The target is the AbiEi antitoxin C-terminal domain-containing protein from the Patescibacteria group.

Target sequence: MNKIAQIQASEKNVFSAQDLGVLWGYSDETKLFEIIKYYVRTGQIYKLTRGLYGKRQYSENDLRNDTSLQFEIANKLVPNSYVSLWTVLKNKGVVFQYYDEIYSVAKRSVVRTVLGVKFVYKQVKESVLLNDMGINVESGIRMASVKRAMEDVKYLFPKINIC

Starting minibinder sequence: GREYSPEEREAILRRLRGLSREYARVVASPDADEDAKQAAKDEGPAPILEVHMEALQDPEFARRYKERAREISREEMRRAREEAQ

The two are predicted to dock like this:
């Protein structure tokens, strides 16, 4: 199966350079980036942001209307992150407020913008990240359970009075 | 469980509306800088969540509350967006 056919056959929609290296069996970074550059230039994969590539050319509206794609991108932008906080609580019907941002927990705080959508990462201690109780993987997407999302909120916003 | 009186239920809804209005005002504001908006978005849902948790202690109220809370959130966001234009 050729390299582009492997991408199209994958259930993933978004690939890091590392993901492509594994998929294609390349260990040589120079050759890998030459191939990626060629496929981007010829319109066979699409650069979403530095180091992240899509199997299709997504618009801002595509991203805003596709929760699964949002979470897939969120997981890839910052290694070892997981979707949590207000994003999970809204997704699971615990809070009812309107949010545009996609919230994740990570080892560093950063805000990334991809196709006009903000991805917000909140730093927690490494010991919290290493405890994966309540972090679920569904269709390759790492996200908190409701219970874990509530614990993360309490950790990050300790003034909130939740029992 | 808890059984709230009609007066207690109305007080909870009034608090929810006040908090929802303030949250919507900040989020819809054209004048706030992006860092201030982000800080408000990060922290603004916390007191609203506290009200949700209080309301959900009464199972009978909880059913009506969820529906009413969604209505209140939409109403206040619509109002805030209209005022921002």
């Amino acid at each position: 199966m050729n390299k582009i056919a492997q991408i199209q056959a994958s259930e993933k929609n978004v690939f890091s350079a590392q993901d492509l290296g594994v998929l294609w069996g390349y260990s040589d970074e120079t050759k890998l980036f030459e191939i990626i550059k060629y496929y981007v230039r010829t319109g066979q994969i699409y650069k979403l942001t530095r180091g992240l590539y899509g199997k299709r050319q997504y618009s801002e509206n595509d991203l805003r209307n596709d929760t699964s794609l949002q979470f897939e991108i969120a997981n890839k932008l910052v290694p070892n992150s997981y979707v949590s906080l207000w994003t999970v609580l809204k997704n699971k019907g615990v809070v009812f407020q309107y949010y545009d941002e996609i919230y994740s927990v990570a080892k560093r705080s950063v805000v990334r913008t991809v196709l006009g959508v903000k991805f917000v990462y909140k730093q927690v201690k490494e010991s919290v990240l290493l405890n994966d109780m309540g972090i679920n993987v569904e269709s390759g997407i790492r996200m908190a359970s409701v219970k874990r999302a509530m614990e993360d909120v309490k950790y990050l916003f300790p003034k909130i009075n939740i029992c | 469980g808890r059984e709230y009186s009609p007066e207690e239920r109305e007080a909870i809804l009034r608090r929810l509306r006040g908090l929802s209005r303030e949250y919507a005002r900040v989020v819809a504001s054209p004048d706030a800088d992006e860092d201030a908006k982000q800080a408000a978005k990060d922290e603004g849902p916390a007191p609203i969540l506290e009200v949700h948790m209080e309301a959900l202690q009464d199972p009978e109220f909880a059913r009506r509350y969820k529906e009413r809370a969604r209505e209140i959130s939409r109403e206040e966001m619509r109002r805030a967006r209209e005022e921002a234009q």

All structures and outcomes here are computational predictions, not measurements.

## Step 1: Ser29→Ala

Looking at Ser29→Ala, the predicted binding verdict is strongly favorable, and this design becomes the current lead. Neither side chain makes a lasting target contact from this binder loop. Elsewhere, binder Lys41 stops resting against target Glu101, but the contacts don't explain the gain.

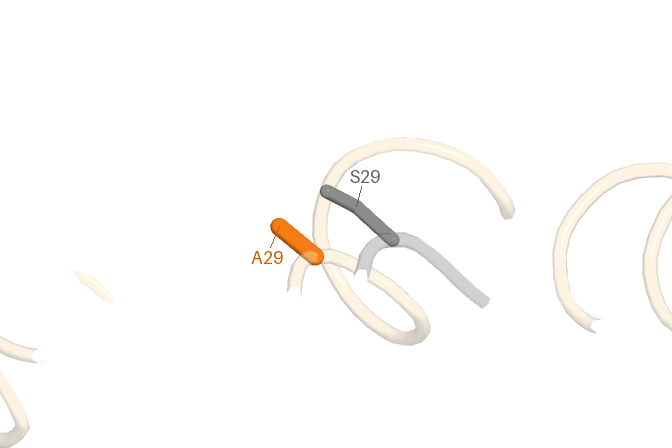
Ser29→Ala, with the old side chain gray and the new one orange; target residues, blue in close-ups, are too distant to appear here. Here and below, any dashes link polar atoms that lie close in one sampled model; the text goes by what most predictions agree on, which may be fewer bonds.

## Step 2: Tyr23→Lys

With Tyr23→Lys, the binder is expected to bind much less tightly, so tyrosine stays. From helix 1, Tyr23 only grazes target Tyr98 and Tyr99, yet the lysine variant cannot be placed reliably on the target. A ring may suit these aromatic neighbors better than a flexible, charged chain.

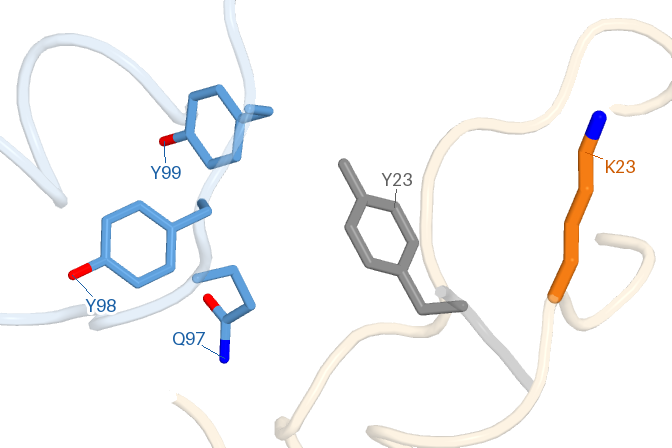
Tyr23→Lys, overlaid on the earlier design's pose, with target Gln97, Tyr98 and Tyr99.

## Step 3: Asp42→Glu

Under the Asp42→Glu variant, interaction with the target is predicted to be strongly disfavored, and the lead is unchanged. Asp42, in helix 2, forms a salt bridge with target Lys122, a hydrogen bond to Tyr103 and a backbone hydrogen bond to Trp86. Glutamate keeps the charge but yields no dependable bound model, suggesting that its extra methylene doesn't fit.

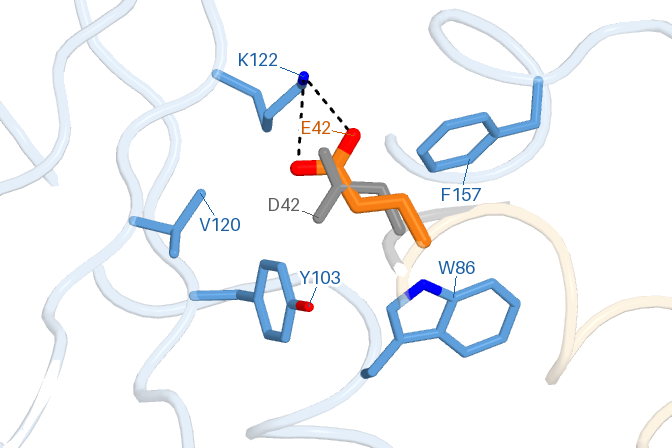
Asp42→Glu with target Trp86, Tyr103, Lys122 and Phe157.

## Step 4: Gln38→Asn

It seems that Gln38→Asn, placed in the current lead, is very unfavorable to predicted binding, so it is dropped. Gln38, in helix 2, brushes target Glu101, Tyr103, Lys118 and Val120. With asparagine the binding mode becomes uncertain, perhaps because the shorter amide cannot reach this patch.

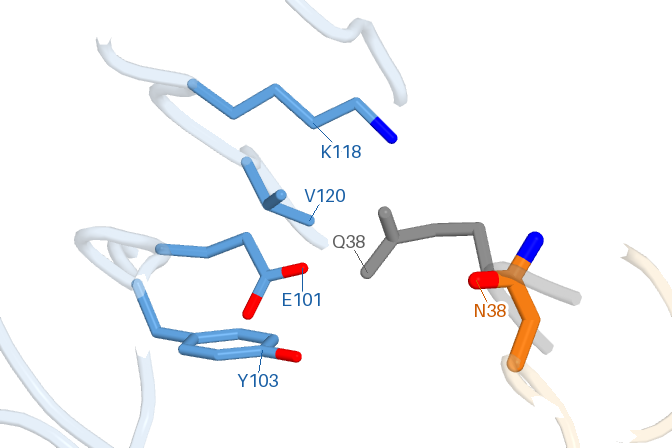
Gln38→Asn with target Glu101, Tyr103, Lys118 and Val120.

## Step 5: Ile48→Phe

For Ile48→Phe, the computed binding verdict is strongly unfavorable, and isoleucine stays. Ile48, in helix 2, lies against target Gln97, while the phenylalanine variant finds no convincing placement. The rigid ring may be too bulky here.

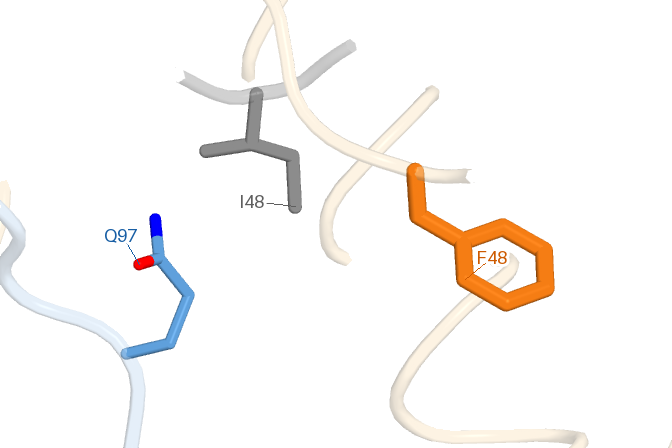
Ile48→Phe, overlaid on the earlier design's pose, with target Gln97.

## Step 6: Lys41→Arg

With Lys41→Arg, binding is expected to be much weaker, so the lead keeps lysine. In helix 2, arginine retains the salt bridge to target Glu101, adds packing against it and remains near the like-charged Lys118. Binder Gln38 gains a hydrogen bond to target Tyr103.

However, binder Glu43 loses contact with target Phe157, and binder Leu49 with target Trp86 and Ile160. Accommodating the larger group may cost packing farther along the helix.

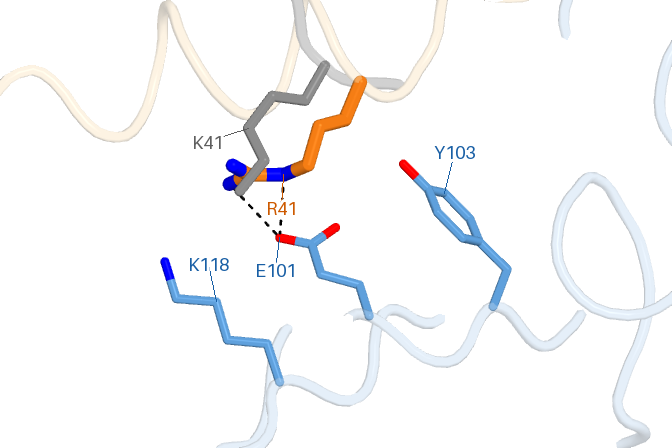
Lys41→Arg with target Glu101, Tyr103 and Lys118.

## Step 7: Lys41→Asp

Under Lys41→Asp, the modelled interaction is heavily disfavored, and the replacement is discarded. No trustworthy complex emerges. Aspartate puts a negative charge where lysine pairs with target Glu101, probably turning attraction into repulsion.

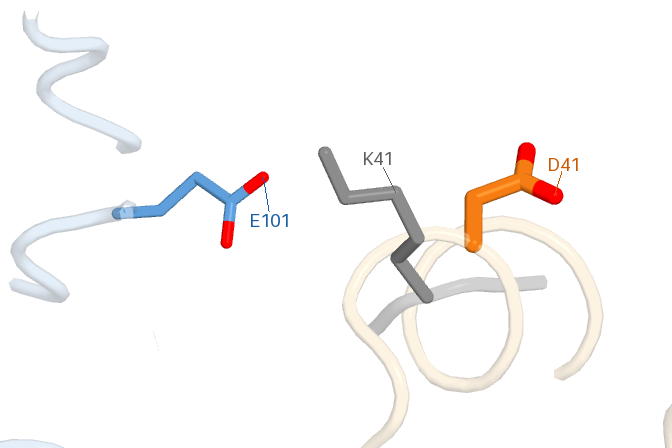
Lys41→Asp with target Glu101.

## Step 8: Pro45→Ile

Pro45→Ile appears unfavorable to predicted binding, so the current lead stands. Pro45, in helix 2, sits against target Trp86. Isoleucine reaches Tyr99 as well, and binder Gln38 gains a hydrogen bond to target Tyr103. The losses may outweigh this: target Trp86 gives up its backbone hydrogen bond with binder Asp42 and its packing with binder Ala46, and binder Glu43 leaves target Phe157.

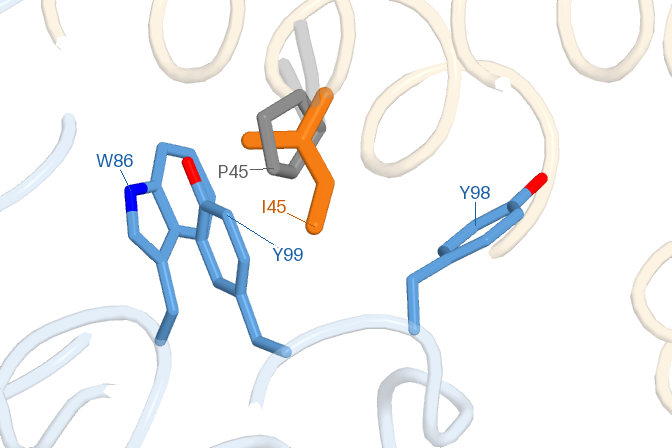
Pro45→Ile with target Trp86, Tyr98 and Tyr99.

## Step 9: Gln38→His

Looking at Gln38→His, the predicted verdict is unfavorable, and glutamine stays. Histidine firms up a light contact with target Val120, while binder Tyr23 gains a hydrogen bond to the target Tyr98 backbone and binder Lys41 settles against target Glu101. Binder Ser73 switches its hydrogen bond from the backbone of target Tyr98 to that of Phe96, and binder Glu43 loses target Phe157. These mixed changes don't clearly explain the decline.

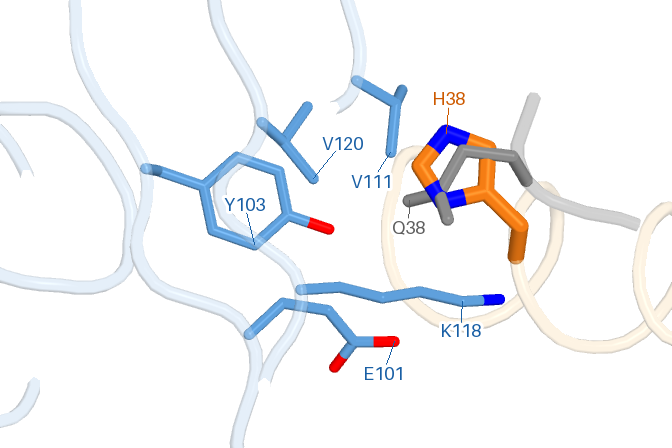
Gln38→His with target Glu101, Tyr103, Val111, Lys118 and Val120.

## Step 10: Ala69→Ser

With Ala69→Ser, the binder is expected to bind more tightly, and the replacement joins Ala29 in the current lead. Both small side chains meet target Phe96 from helix 3, and binder Ser73 loses its hydrogen bond to the target Tyr98 backbone. No new contact accounts for the improvement.

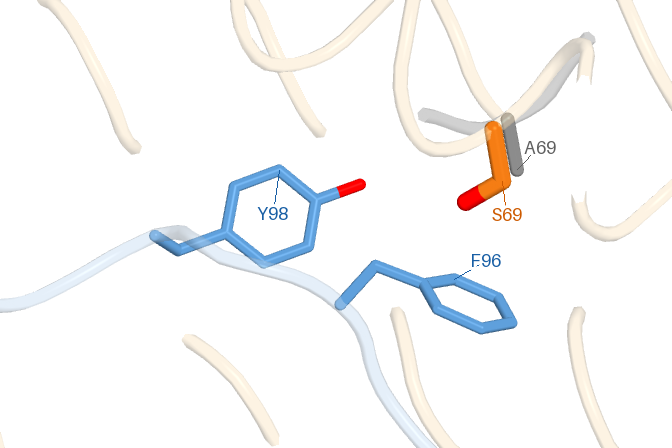
Ala69→Ser with target Phe96 and Tyr98.

## Step 11: Tyr23→Trp

Under the Tyr23→Trp variant, interaction is predicted to be disfavored, so it is not kept. In this lead, Tyr23 leans on target Tyr99 and hydrogen-bonds to the Tyr98 backbone. Tryptophan preserves only the packing. Since it costs less than lysine did, both tyrosine's ring and its hydroxyl plausibly contribute.

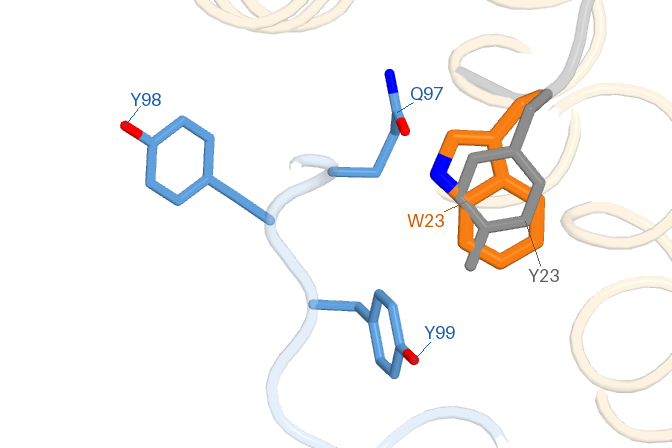
Tyr23→Trp with target Gln97, Tyr98 and Tyr99.

## Step 12: Val27→Thr

It seems that Val27→Thr is inconsequential for predicted binding, and the lead retains valine. Neither residue steadily engages the target from helix 1. Binder Leu56 picks up contact with target Phe96, and binder Ser69 a hydrogen bond to target Gln97, without a clear net benefit.

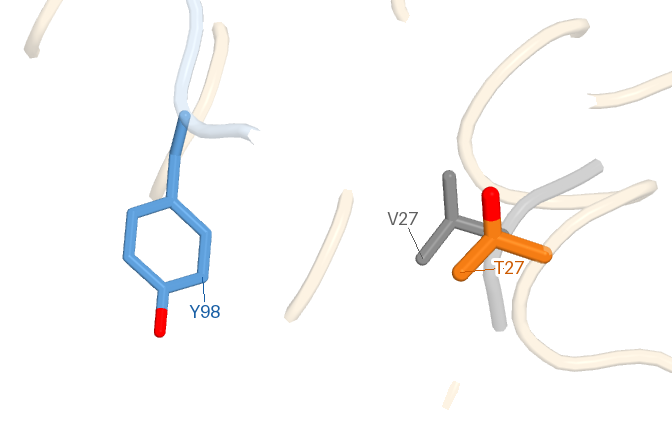
Val27→Thr with target Tyr98.

## Step 13: Tyr65→Ile

For Tyr65→Ile, the computed binding verdict is neutral, and it is not carried forward. Tyr65, in helix 3, only skims target Phe96, which may be why losing that contact matters little. Binder Ser20 gains a hydrogen bond to target Gln97, and target Ile162 trades binder Leu49 for Glu50.

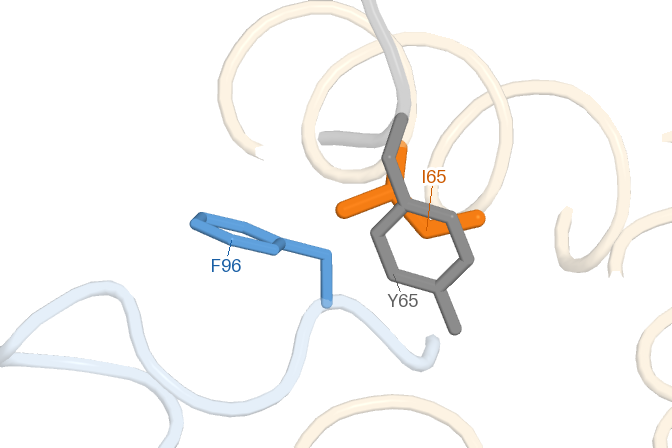
Tyr65→Ile with target Phe96.

## Step 14: Pro45→Lys

With Pro45→Lys, the binder is expected to bind much more tightly, and Lys45 enters the current lead. Lysine keeps proline's packing against target Trp86 and Tyr99, then adds a salt bridge to Glu101 and a hydrogen bond to Tyr103. Its hydrocarbon stem likely suits the rings while its charged tip reaches the polar groups.

Binder Gln38 also engages target Glu101, Tyr103 and Val120 more fully. These gains apparently outweigh the contacts that binder Asp42, Ala46 and Leu49 lose with target Trp86. Simply removing a helix-straining proline is unlikely to be enough, since isoleucine does that too.

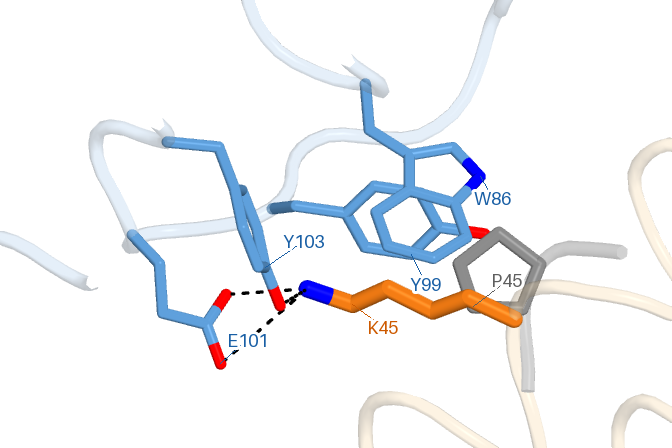
Pro45→Lys with target Trp86, Tyr99, Glu101 and Tyr103.

## Step 15: Gln38→Pro

Under Gln38→Pro, the modelled interaction is strongly disfavored, leaving the lead as it is. Gln38 now hydrogen-bonds to target Glu101, Tyr103 and Lys118 and rests against Val120. The proline variant has no well-defined bound position, probably because it cannot make those bonds and may also distort helix 2.

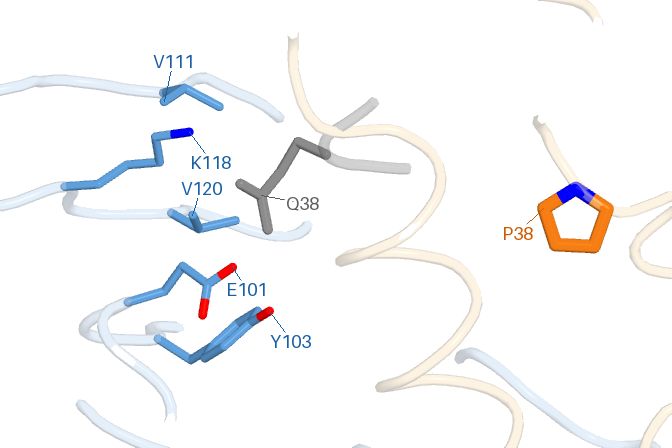
Gln38→Pro, overlaid on the earlier design's pose, with target Glu101, Tyr103, Lys118 and Val120.

## Step 16: Lys45→Val

Placed in the current lead, Lys45→Val looks very unfavorable to predicted binding, so lysine stays. Valine still meets target Trp86 and Tyr99 but cannot bond to Glu101 or Tyr103. Binder Gln38 also loses hydrogen bonds to target Glu101 and Lys118, and binder Lys41 its salt bridge to target Asp100. New contacts from binder Tyr23, Asp42 and Leu49 don't compensate, suggesting that lysine's tip supports a wider polar network.

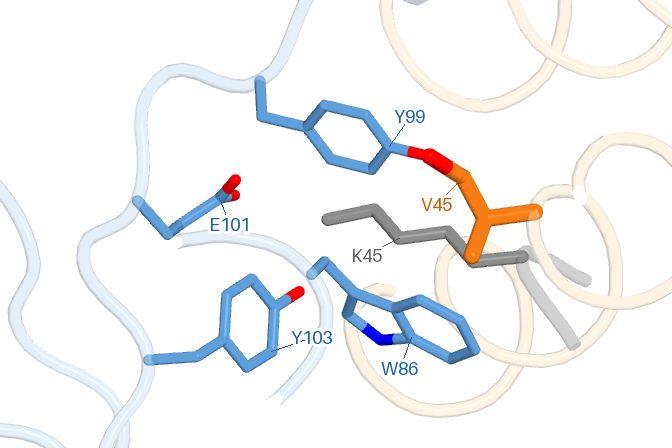
Lys45→Val with target Trp86, Tyr99, Glu101 and Tyr103.

## Step 17: Ile48→Gly

Looking at Ile48→Gly, the predicted verdict is strongly unfavorable, and the replacement is dropped. Isoleucine's light contacts with target Gln97 and Tyr99 vanish. Despite gains elsewhere, binder His52 loses its hydrogen bond to target Gln97, and binder Leu49 parts from target Val153. Glycine may loosen the helix, and together with the phenylalanine result this points to a medium-sized side chain here.

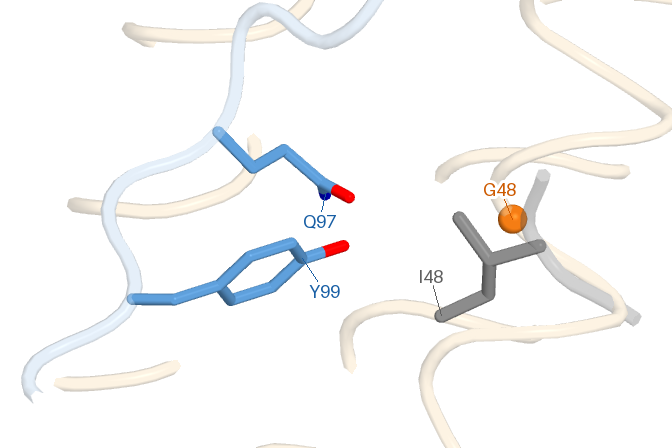
Ile48→Gly with target Gln97 and Tyr99.

## Step 18: Lys41→His

With Lys41→His, the binder is expected to bind less tightly, so the lead keeps lysine. Salt bridges to target Asp100 and Glu101 give way to a hydrogen bond with Glu101. Binder Gln38 and Lys45 gain packing, and binder positions 41 and 42 no longer sit close to like charges on the target. Even so, the shorter, mostly neutral histidine seems a poorer partner for the acidic pair.

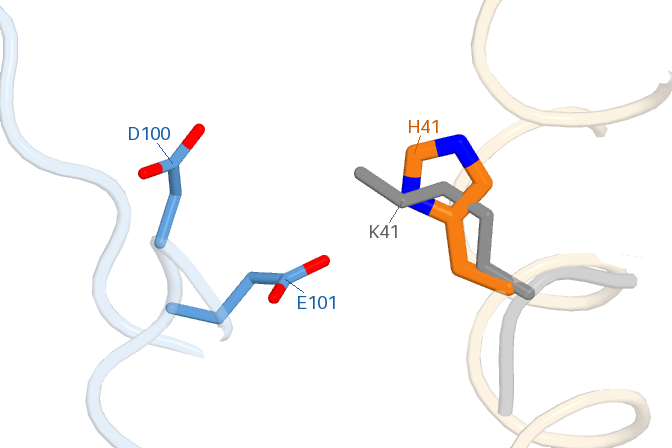
Lys41→His with target Asp100 and Glu101.

## The resulting design

The best design is Ser29→Ala + Pro45→Lys + Ala69→Ser. It is predicted to bind far better than the start, with a confidently modelled interface.

Final sequence: GREYSPEEREAILRRLRGLSREYARVVAAPDADEDAKQAAKDEGKAPILEVHMEALQDPEFARRYKERSREISREEMRRAREEAQ

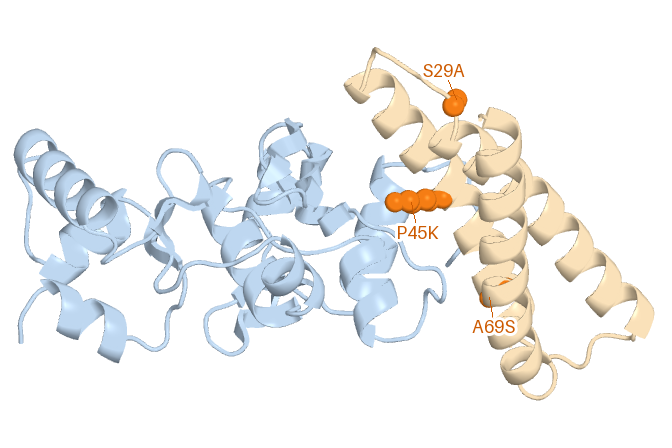
The final complex, with the target pale blue, the binder pale orange and the side chains that differ from the start as orange spheres.

## What this target wants

The predictions favor an interface carried mainly by binder helix 2. Its Gln38, Lys41, Asp42 and Lys45 form a polar network with target Asp100, Glu101, Tyr103, Lys118 and Lys122. Reach appears to matter alongside charge: the models prefer the longer amide at 38, lysine at 41, the shorter acid at 42 and, at 45, a long positive side chain that can also lie against target Trp86 and Tyr99.

Farther along, binder Ala46, Leu49 and Met53 cover a hydrophobic target patch of Leu89, Met150, Val153, Phe157, Ile160 and Ile162. Binder His52, Leu56, Tyr65, Lys66 and Arg70 surround target Phe96. Of these binder positions only 65 is varied, and it tolerates isoleucine. The predictions also favor keeping binder Tyr23 and Ile48, plus Ala29 and Ser69, whose benefits the contacts don't explain.

They argue against an acid at binder position 41, a purely hydrophobic residue at 45, proline at 38, and either a bulky ring or glycine at 48. Even conservative replacements at 38, 41 and 42 carry large predicted costs.